# Mutating an antibody Fv against an XRE-family HTH domain

The target is a DNA-binding transcriptional regulator from Bacteroidota with an XRE-family helix-turn-helix domain.

Target sequence: MDKKELQIAISKRIIQLREEKNISQSELGALCNMDKSNMSRIESGKTSPSIFTLYTIATKLEVDFSELFRFLEKSSENSTQ

Starting Fv, numbered sequentially along its heavy (H:) and light (L:) chains: VH: EVQLQQSGAELVRAGSSVKMSCKASGYTFTSEPFNWVKQRPGQGLEWIGYINPKYEYFKYNEKFKGKTTLTVDKSSSTAYMQLRSLTSEDSAVYFCARKDDDEPRTGFAYWGQGTTLTVSS VL: DISMTQGTSSLSARLGDRVTISCRASQDIGGRLNWYQQKPDGTVSLLIYYSPKLQSGVPSRFSGSGSGTDYSLTISTLEQEDIATYFCQQGRRLPYTFGGGTKLEIK

Predicted structure:
């Protein structure tokens, strides 16, 4: 998995988790004290967020930090992709 | 103004499968999921699941796992729901619905007109 | 699953009456409560989202109230066009769940 693929995978996972929590992109940005352009850029997969930025996102989504990287796990019985 | 246009009523035999559609038009360049809702007389409304039209992530209500398959055609902004192994319990009106993409924390702001499914023995 | 209970399945009122429909969640949903109207022709529309916020285009005679587990929809002055079934729905946790509905009739 190269850098671009990893950025896209993280962005997709963030979107998936916030949709499951019924949180909009704008709302997540506000929770994290980020302007709209920053959150949009993170969710587009075009940037590499800092470790602290990802920790903040996970904290505000009320999920374990490890949940952001669940796409790296071996196969799962969960229907979520 | 987003509009959701669903496919027409279906009359199908028990044991078969059916696939119904929900086409979004208007302002639809968004990754908001298509949600599906079942309405049987006397049982109210049940959320079936959603599919994200951009990334194709899906989530099913556990009650509908094994019964349903959700798909999308990105080029036409159309979501599909397939129901398999049909029984009389599947006779219902099925709605597609979407949230407003401009928040906050909205409910389902856009509803299709519903597709009536009748399963005959 | 979070179960949603509406206090009555049907309700009759007169034109001009103030009508209140109740909804209770089995656990705290933090205001993530929506109200829908289903007209007799089957058409469903959103009235109130993230209670008490009023959806755009919905008449101001509709209002939402409540918090935690207990919520209400109020129609301040009942009109003929308000003949419908009203559903509450929680948006806090998957699976999203709906109340059983309250059918409103004008007597």

All structures here are modeled, and every effect on binding is a computed estimate, untested by experiment.

## Design 1: H:lysine 99 to aspartate, L:arginine 92 to glutamine, L:leucine 94 to valine

Predicted binding deteriorates sharply against the parent, meaning the best design so far. Originally H:Lys99 hydrogen-bonds to target Asn22, L:Leu94 rests against target Glu20, and L:Arg92 grazes target Glu62. The mutant cannot be placed reliably, so the charge reversal is only a suspect.

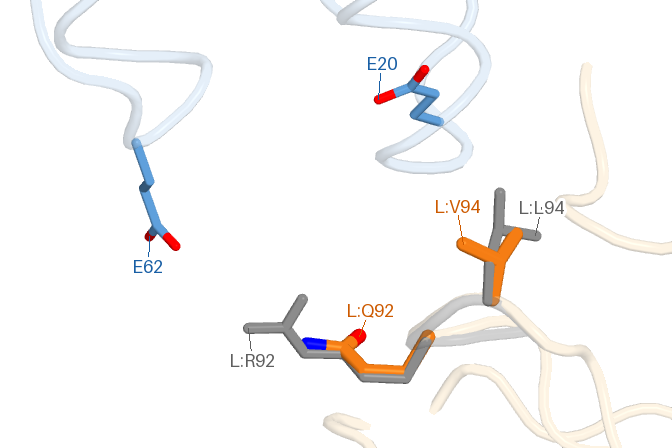
L:Gln92 and L:Val94 (orange) overlay the old side chains (gray) in the parent's pose, beside target Glu20 and Glu62 (blue). In every panel, a dashed line is a polar contact in that particular model; some don't hold up in repeat predictions, and the text doesn't count them.

## Design 2: L:arginine 32 to tyrosine, L:tyrosine 96 to histidine

Modeling suggests this pair makes the binder far less potent. In the parent, L:Arg32 hydrogen-bonds to the backbone of target Asn22, and L:Tyr96 lies against that residue. No dependable pose emerges, perhaps because both contacts are disturbed.

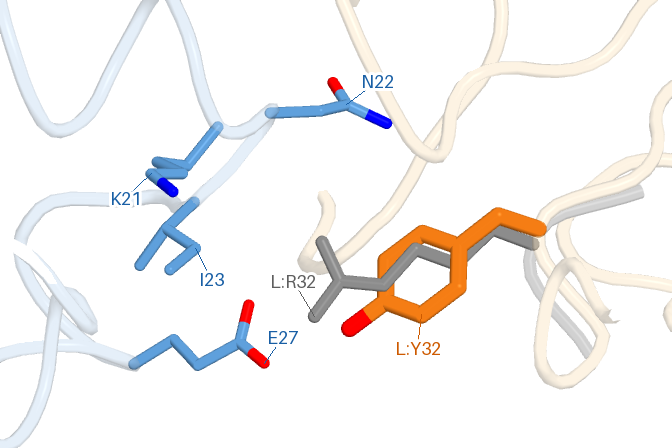
L:arginine 32 to tyrosine, with target Asn22 and Glu27.

## Design 3: H:phenylalanine 58 to glutamine, H:proline 104 to arginine, H:arginine 105 to lysine

My prediction is that these mutations greatly weaken binding. The parent's H:Phe58 meets target Gln81, H:Arg105 skims the target's Asn22 loop, and H:Pro104 has no lasting contact. The new pose is uncertain; losing proline may loosen CDR-H3.

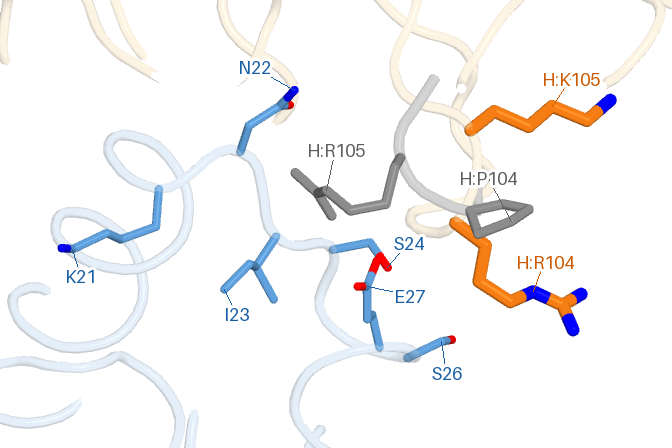
H:Arg104 and H:Lys105 on the parent's pose, with target Asn22, Ser24 and Glu27.

## Design 4: H:lysine 99 to arginine

Computed binding deteriorates after this single mutation. Lysine's hydrogen bond to target Asn22 gives way to an unresolved pose. Charge is preserved, so arginine's bulkier tip probably fits poorly.

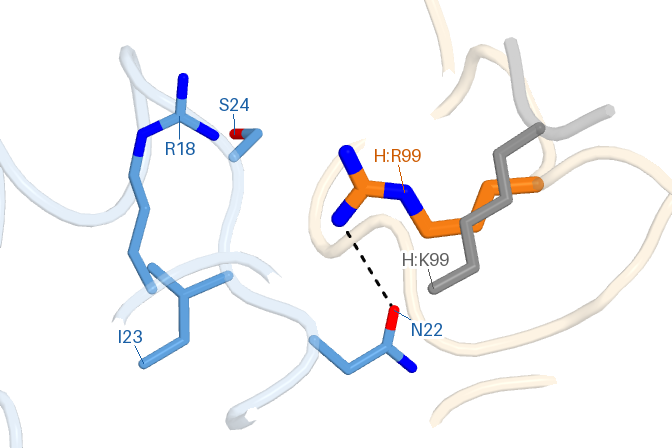
H:lysine 99 to arginine, with target Arg18 and Asn22.

## Design 5: H:tyrosine 57 to phenylalanine, H:arginine 105 to serine

These mutations are predicted to make the binder more potent, and this becomes the parent. H:Phe57 keeps tyrosine's contacts with target Lys12 and Gln16 and adds Ile15, plausibly suiting a less polar ring. H:Ser105 drops arginine's glancing contacts. Either mutation could be responsible.

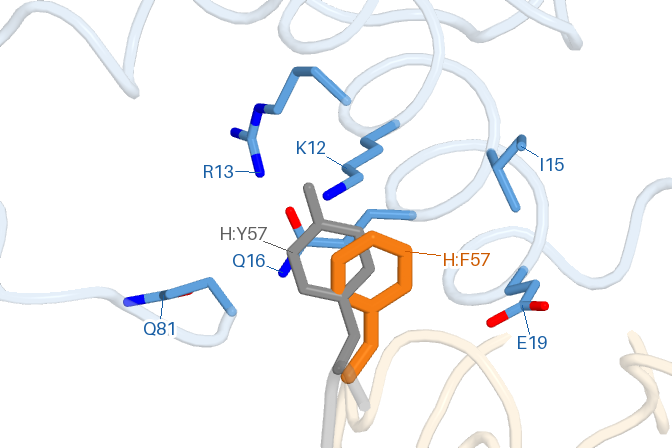
H:tyrosine 57 to phenylalanine, with target Lys12, Ile15 and Gln16.

## Design 6: H:threonine 106 to proline

I expect this mutation to strengthen binding, and it carries forward. Proline retains threonine's packing against target Asn22 and adds a backbone hydrogen bond to it. Nearby, H:Asp102 gains a salt bridge to target Lys36, the H:Glu103 backbone bonds to target Ser24, and H:Pro104 meets target Glu27. Proline may hold CDR-H3 in a complementary shape.

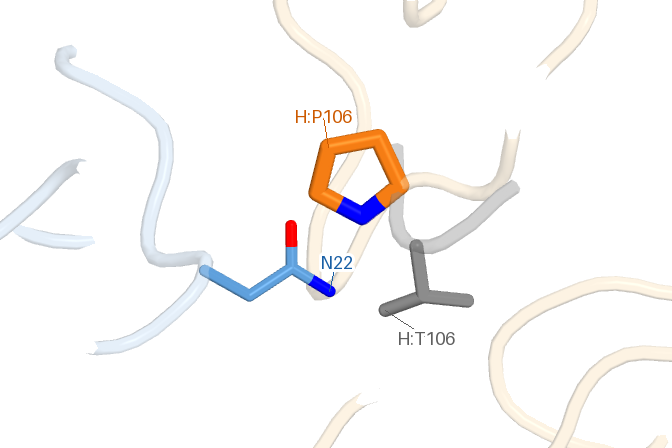
H:threonine 106 to proline, with target Asn22.

## Design 7: H:proline 33 to threonine, H:aspartate 102 to glutamate, H:glutamate 103 to glycine

Modeled binding deteriorates markedly. H:Thr33 preserves packing against target Glu19, but H:Glu102 loses the salt bridge to target Lys36 and H:Gly103 the bond to target Ser24. H:Pro106 also leaves target Asn22, suggesting a CDR-H3 disruption that new contacts elsewhere cannot offset.

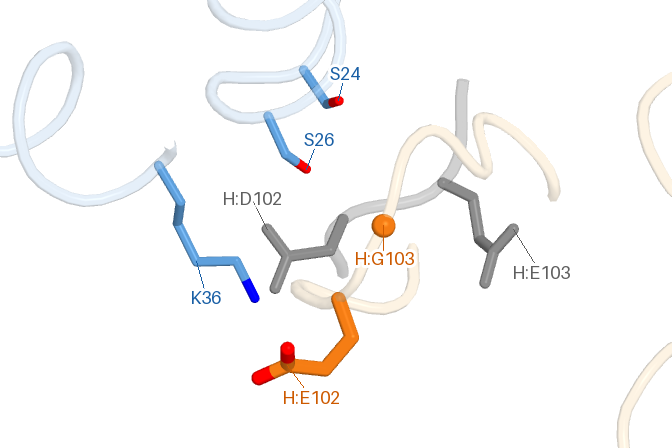
The new H:Glu102 and H:Gly103, with target Ser24, Ser26 and Lys36.

## Design 8: H:glutamate 103 to glycine, L:arginine 93 to glutamate, L:tyrosine 96 to leucine

This trio is predicted to raise potency and is kept. L:Leu96 still contacts target Asn22, position L:93 stays unengaged, and H:Gly103 gives up the bond to target Ser24. The pose shifts: H:Tyr50 and H:Asn52 settle against target Glu19, and H:Tyr50 bonds to the target's Glu20 backbone. These gains may outweigh lost CDR-H3 contacts.

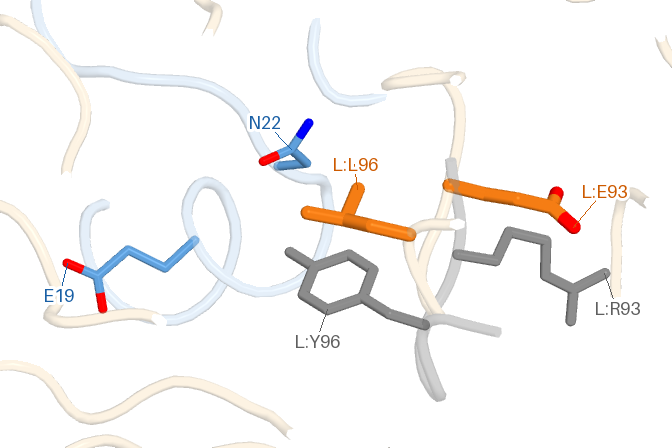
The new L:Glu93 and L:Leu96, with target Glu19 and Asn22.

## Design 9: H:tyrosine 50 to lysine, H:phenylalanine 57 to glutamine

My prediction is much weaker binding. H:Lys50 bonds to the target backbone at Glu19 instead of Glu20, while H:Gln57 trades packing against target Lys12 for a bond to its backbone. Flexible polar side chains seem poor substitutes for these rings.

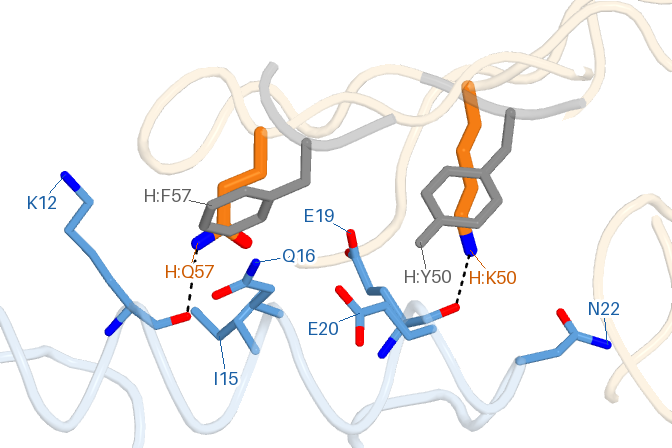
The new H:Lys50 and H:Gln57, with target Lys12, Glu19 and Glu20.

## Design 10: H:phenylalanine 57 to lysine, H:glycine 103 to tyrosine

Predicted binding deteriorates steeply, with no trustworthy pose. Lysine puts positive charge where phenylalanine lay against target Lys12, and tyrosine adds bulk where glycine brushed target Ser26. Repulsion or crowding could contribute.

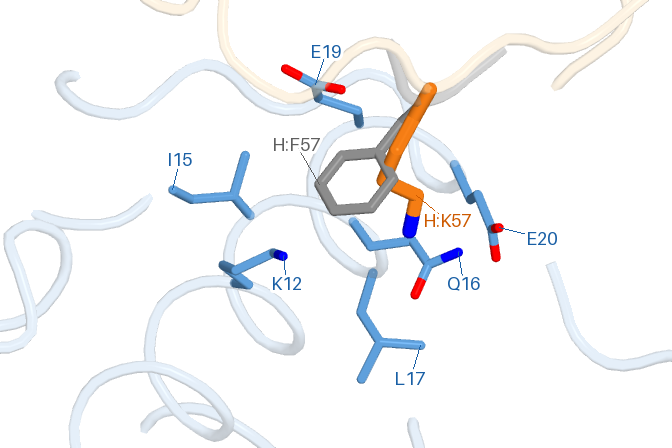
H:phenylalanine 57 to lysine on the parent's pose, with target Lys12, Ile15 and Gln16.

## Design 11: H:proline 33 to threonine, L:glycine 91 to alanine

These mutations leave modeled potency about equal, and the parent stays. H:Thr33 still meets target Glu19, and L:Ala91 keeps its backbone bond to target Asn22. Both small replacements appear tolerated, although H:Lys99 loses its bond to that asparagine's backbone.

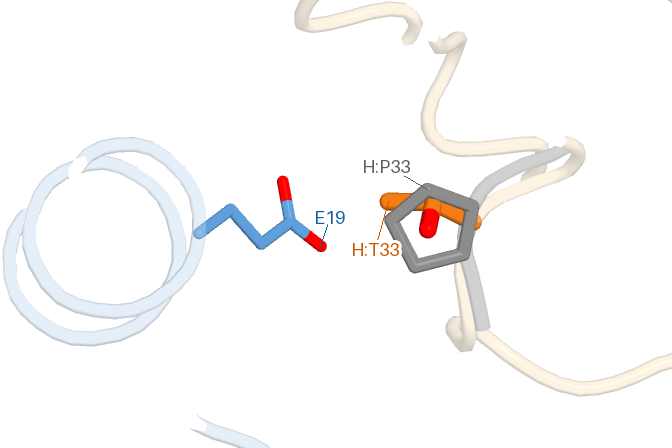
H:proline 33 to threonine, with target Glu19.

## Design 12: H:glutamate 32 to histidine, L:proline 52 to serine

I expect this pair to strengthen binding, and both carry forward. H:Glu32 only grazed target Arg18, Ser24 and Gln25, and neither new residue holds a contact. The effect may be indirect: H:Asp102 gains hydrogen bonds to target Ser24 and the Gln25 backbone, although H:Pro33, H:Tyr50 and H:Lys99 each lose some contact.

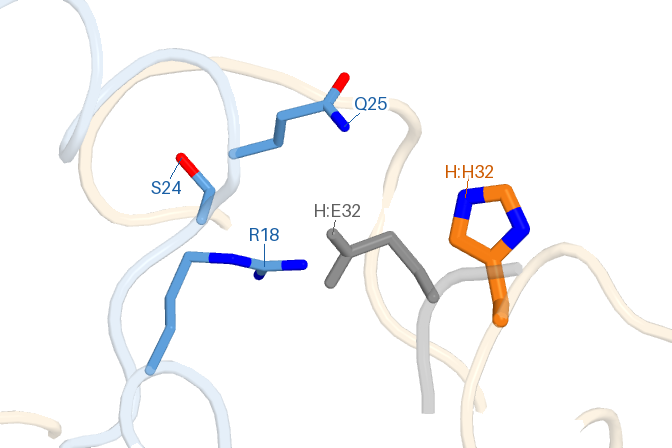
H:glutamate 32 to histidine, with target Arg18, Ser24 and Gln25.

## Design 13: H:tyrosine 50 to leucine, H:tyrosine 55 to phenylalanine

Computed binding deteriorates greatly. H:Phe55 adds target Ile15 to its Lys12 contact, but H:Leu50 scarcely reaches target Glu19, and H:Asp102 loses its new bonds. Leucine may be too short to replace the ring.

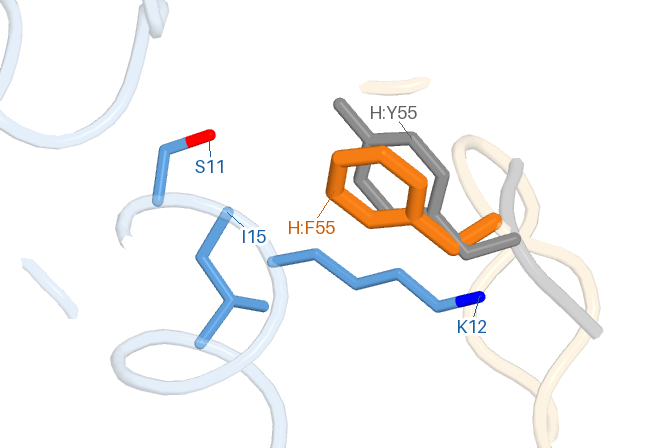
H:tyrosine 55 to phenylalanine, with target Ser11, Lys12 and Ile15.

## Design 14: H:glutamate 56 to serine, H:phenylalanine 57 to threonine

These mutations are expected to make the binder less potent. Position H:56 has no stable contact either way. H:Thr57 keeps target Lys12 but loses Ile15 and Gln16, probably because it is small. H:Lys54 and H:Tyr55 gain helix contacts, while H:Asp102 releases target Ser24 and Gln25.

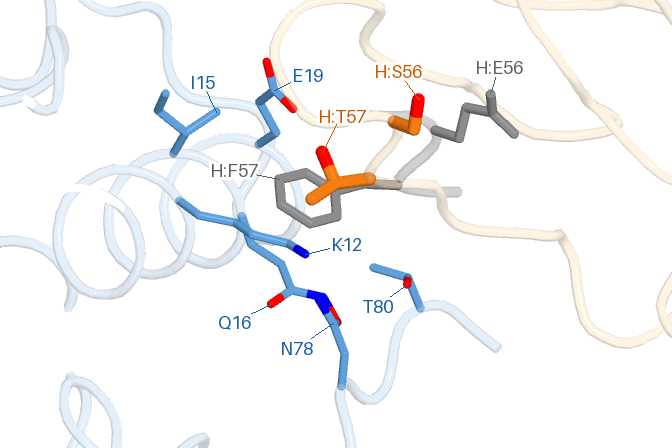
The new H:Ser56 and H:Thr57, with target Lys12, Ile15 and Gln16.

## Design 15: H:glutamate 56 to serine, H:phenylalanine 57 to asparagine, H:serine 105 to asparagine

My prediction is that this set weakens binding. H:Ser56 remains unengaged, and H:Asn105 preserves the backbone bond to target Glu27. H:Asn57 exchanges the ring's packing for a hydrogen bond to target Glu19, apparently a poor trade, and H:Asp102 again loses contacts.

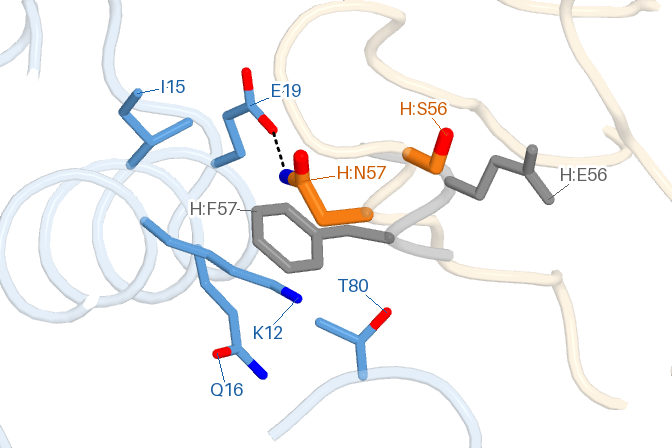
The new H:Ser56 and H:Asn57, with target Ile15, Gln16 and Glu19.

## Design 16: H:tyrosine 50 to asparagine, L:leucine 94 to arginine

Modeled binding deteriorates severely. H:Asn50 lets go of target Glu19. L:Arg94 bonds to that residue's backbone and still meets target Glu20, but loses leucine's contact with target Asn22. H:Asp102 switches from target Ser24 and Gln25 to Lys36. The new polar contacts seemingly cannot replace the lost packing.

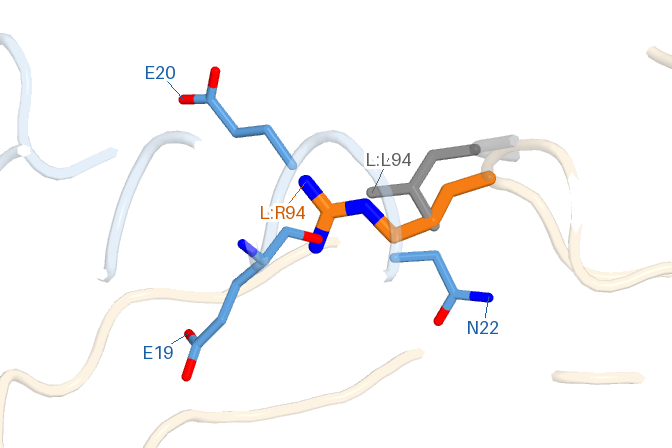
L:leucine 94 to arginine, with target Glu19, Glu20 and Asn22.

## The final design and what the predictions favor

Design 12 is the overall best, with predicted binding far better than the starting Fv's. It carries H:His32, H:Phe57, H:Gly103, H:Ser105, H:Pro106, L:Ser52, L:Glu93 and L:Leu96.

Final sequence: VH: EVQLQQSGAELVRAGSSVKMSCKASGYTFTSHPFNWVKQRPGQGLEWIGYINPKYEFFKYNEKFKGKTTLTVDKSSSTAYMQLRSLTSEDSAVYFCARKDDDGPSPGFAYWGQGTTLTVSS VL: DISMTQGTSSLSARLGDRVTISCRASQDIGGRLNWYQQKPDGTVSLLIYYSSKLQSGVPSRFSGSGSGTDYSLTISTLEQEDIATYFCQQGRELPLTFGGGTKLEIK

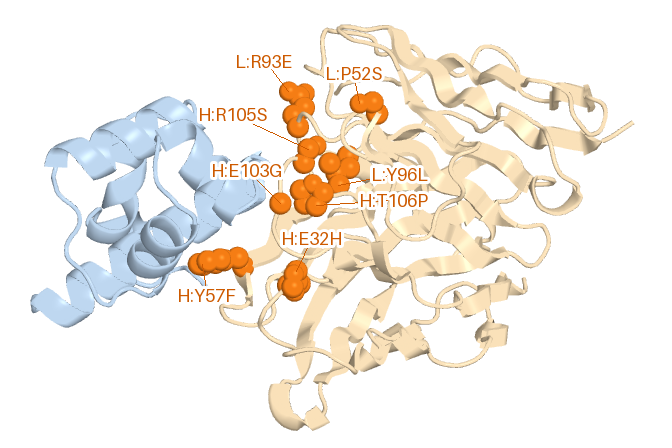
The final complex, with the target pale blue, the binder pale orange and mutated side chains as orange spheres.

Along the target helix, the predictions favor aromatic rings: H:Phe57 across target Lys12, Ile15 and Gln16, H:Tyr55 on target Lys12, and H:Tyr50 on target Glu19, which H:Asn52 also hydrogen-bonds. Around target Asn22, they favor hydrogen bonds from H:Lys99, L:Arg32 and the L:Gly91 backbone, plus nonpolar packing from L:Leu94. L:Arg32 also pairs with target Glu27.

Target Ser24 through Glu27 appears to want a well-shaped CDR-H3, with hydrogen bonds from the short H:Asp102 and the backbones of H:Gly103 and H:Ser105. H:Pro106 is the only gain isolated to one mutation.

The predictions argue against replacing H:Lys99, even with arginine. They also disfavor nonaromatic residues at H:50 and H:57, though those always arrive alongside other mutations.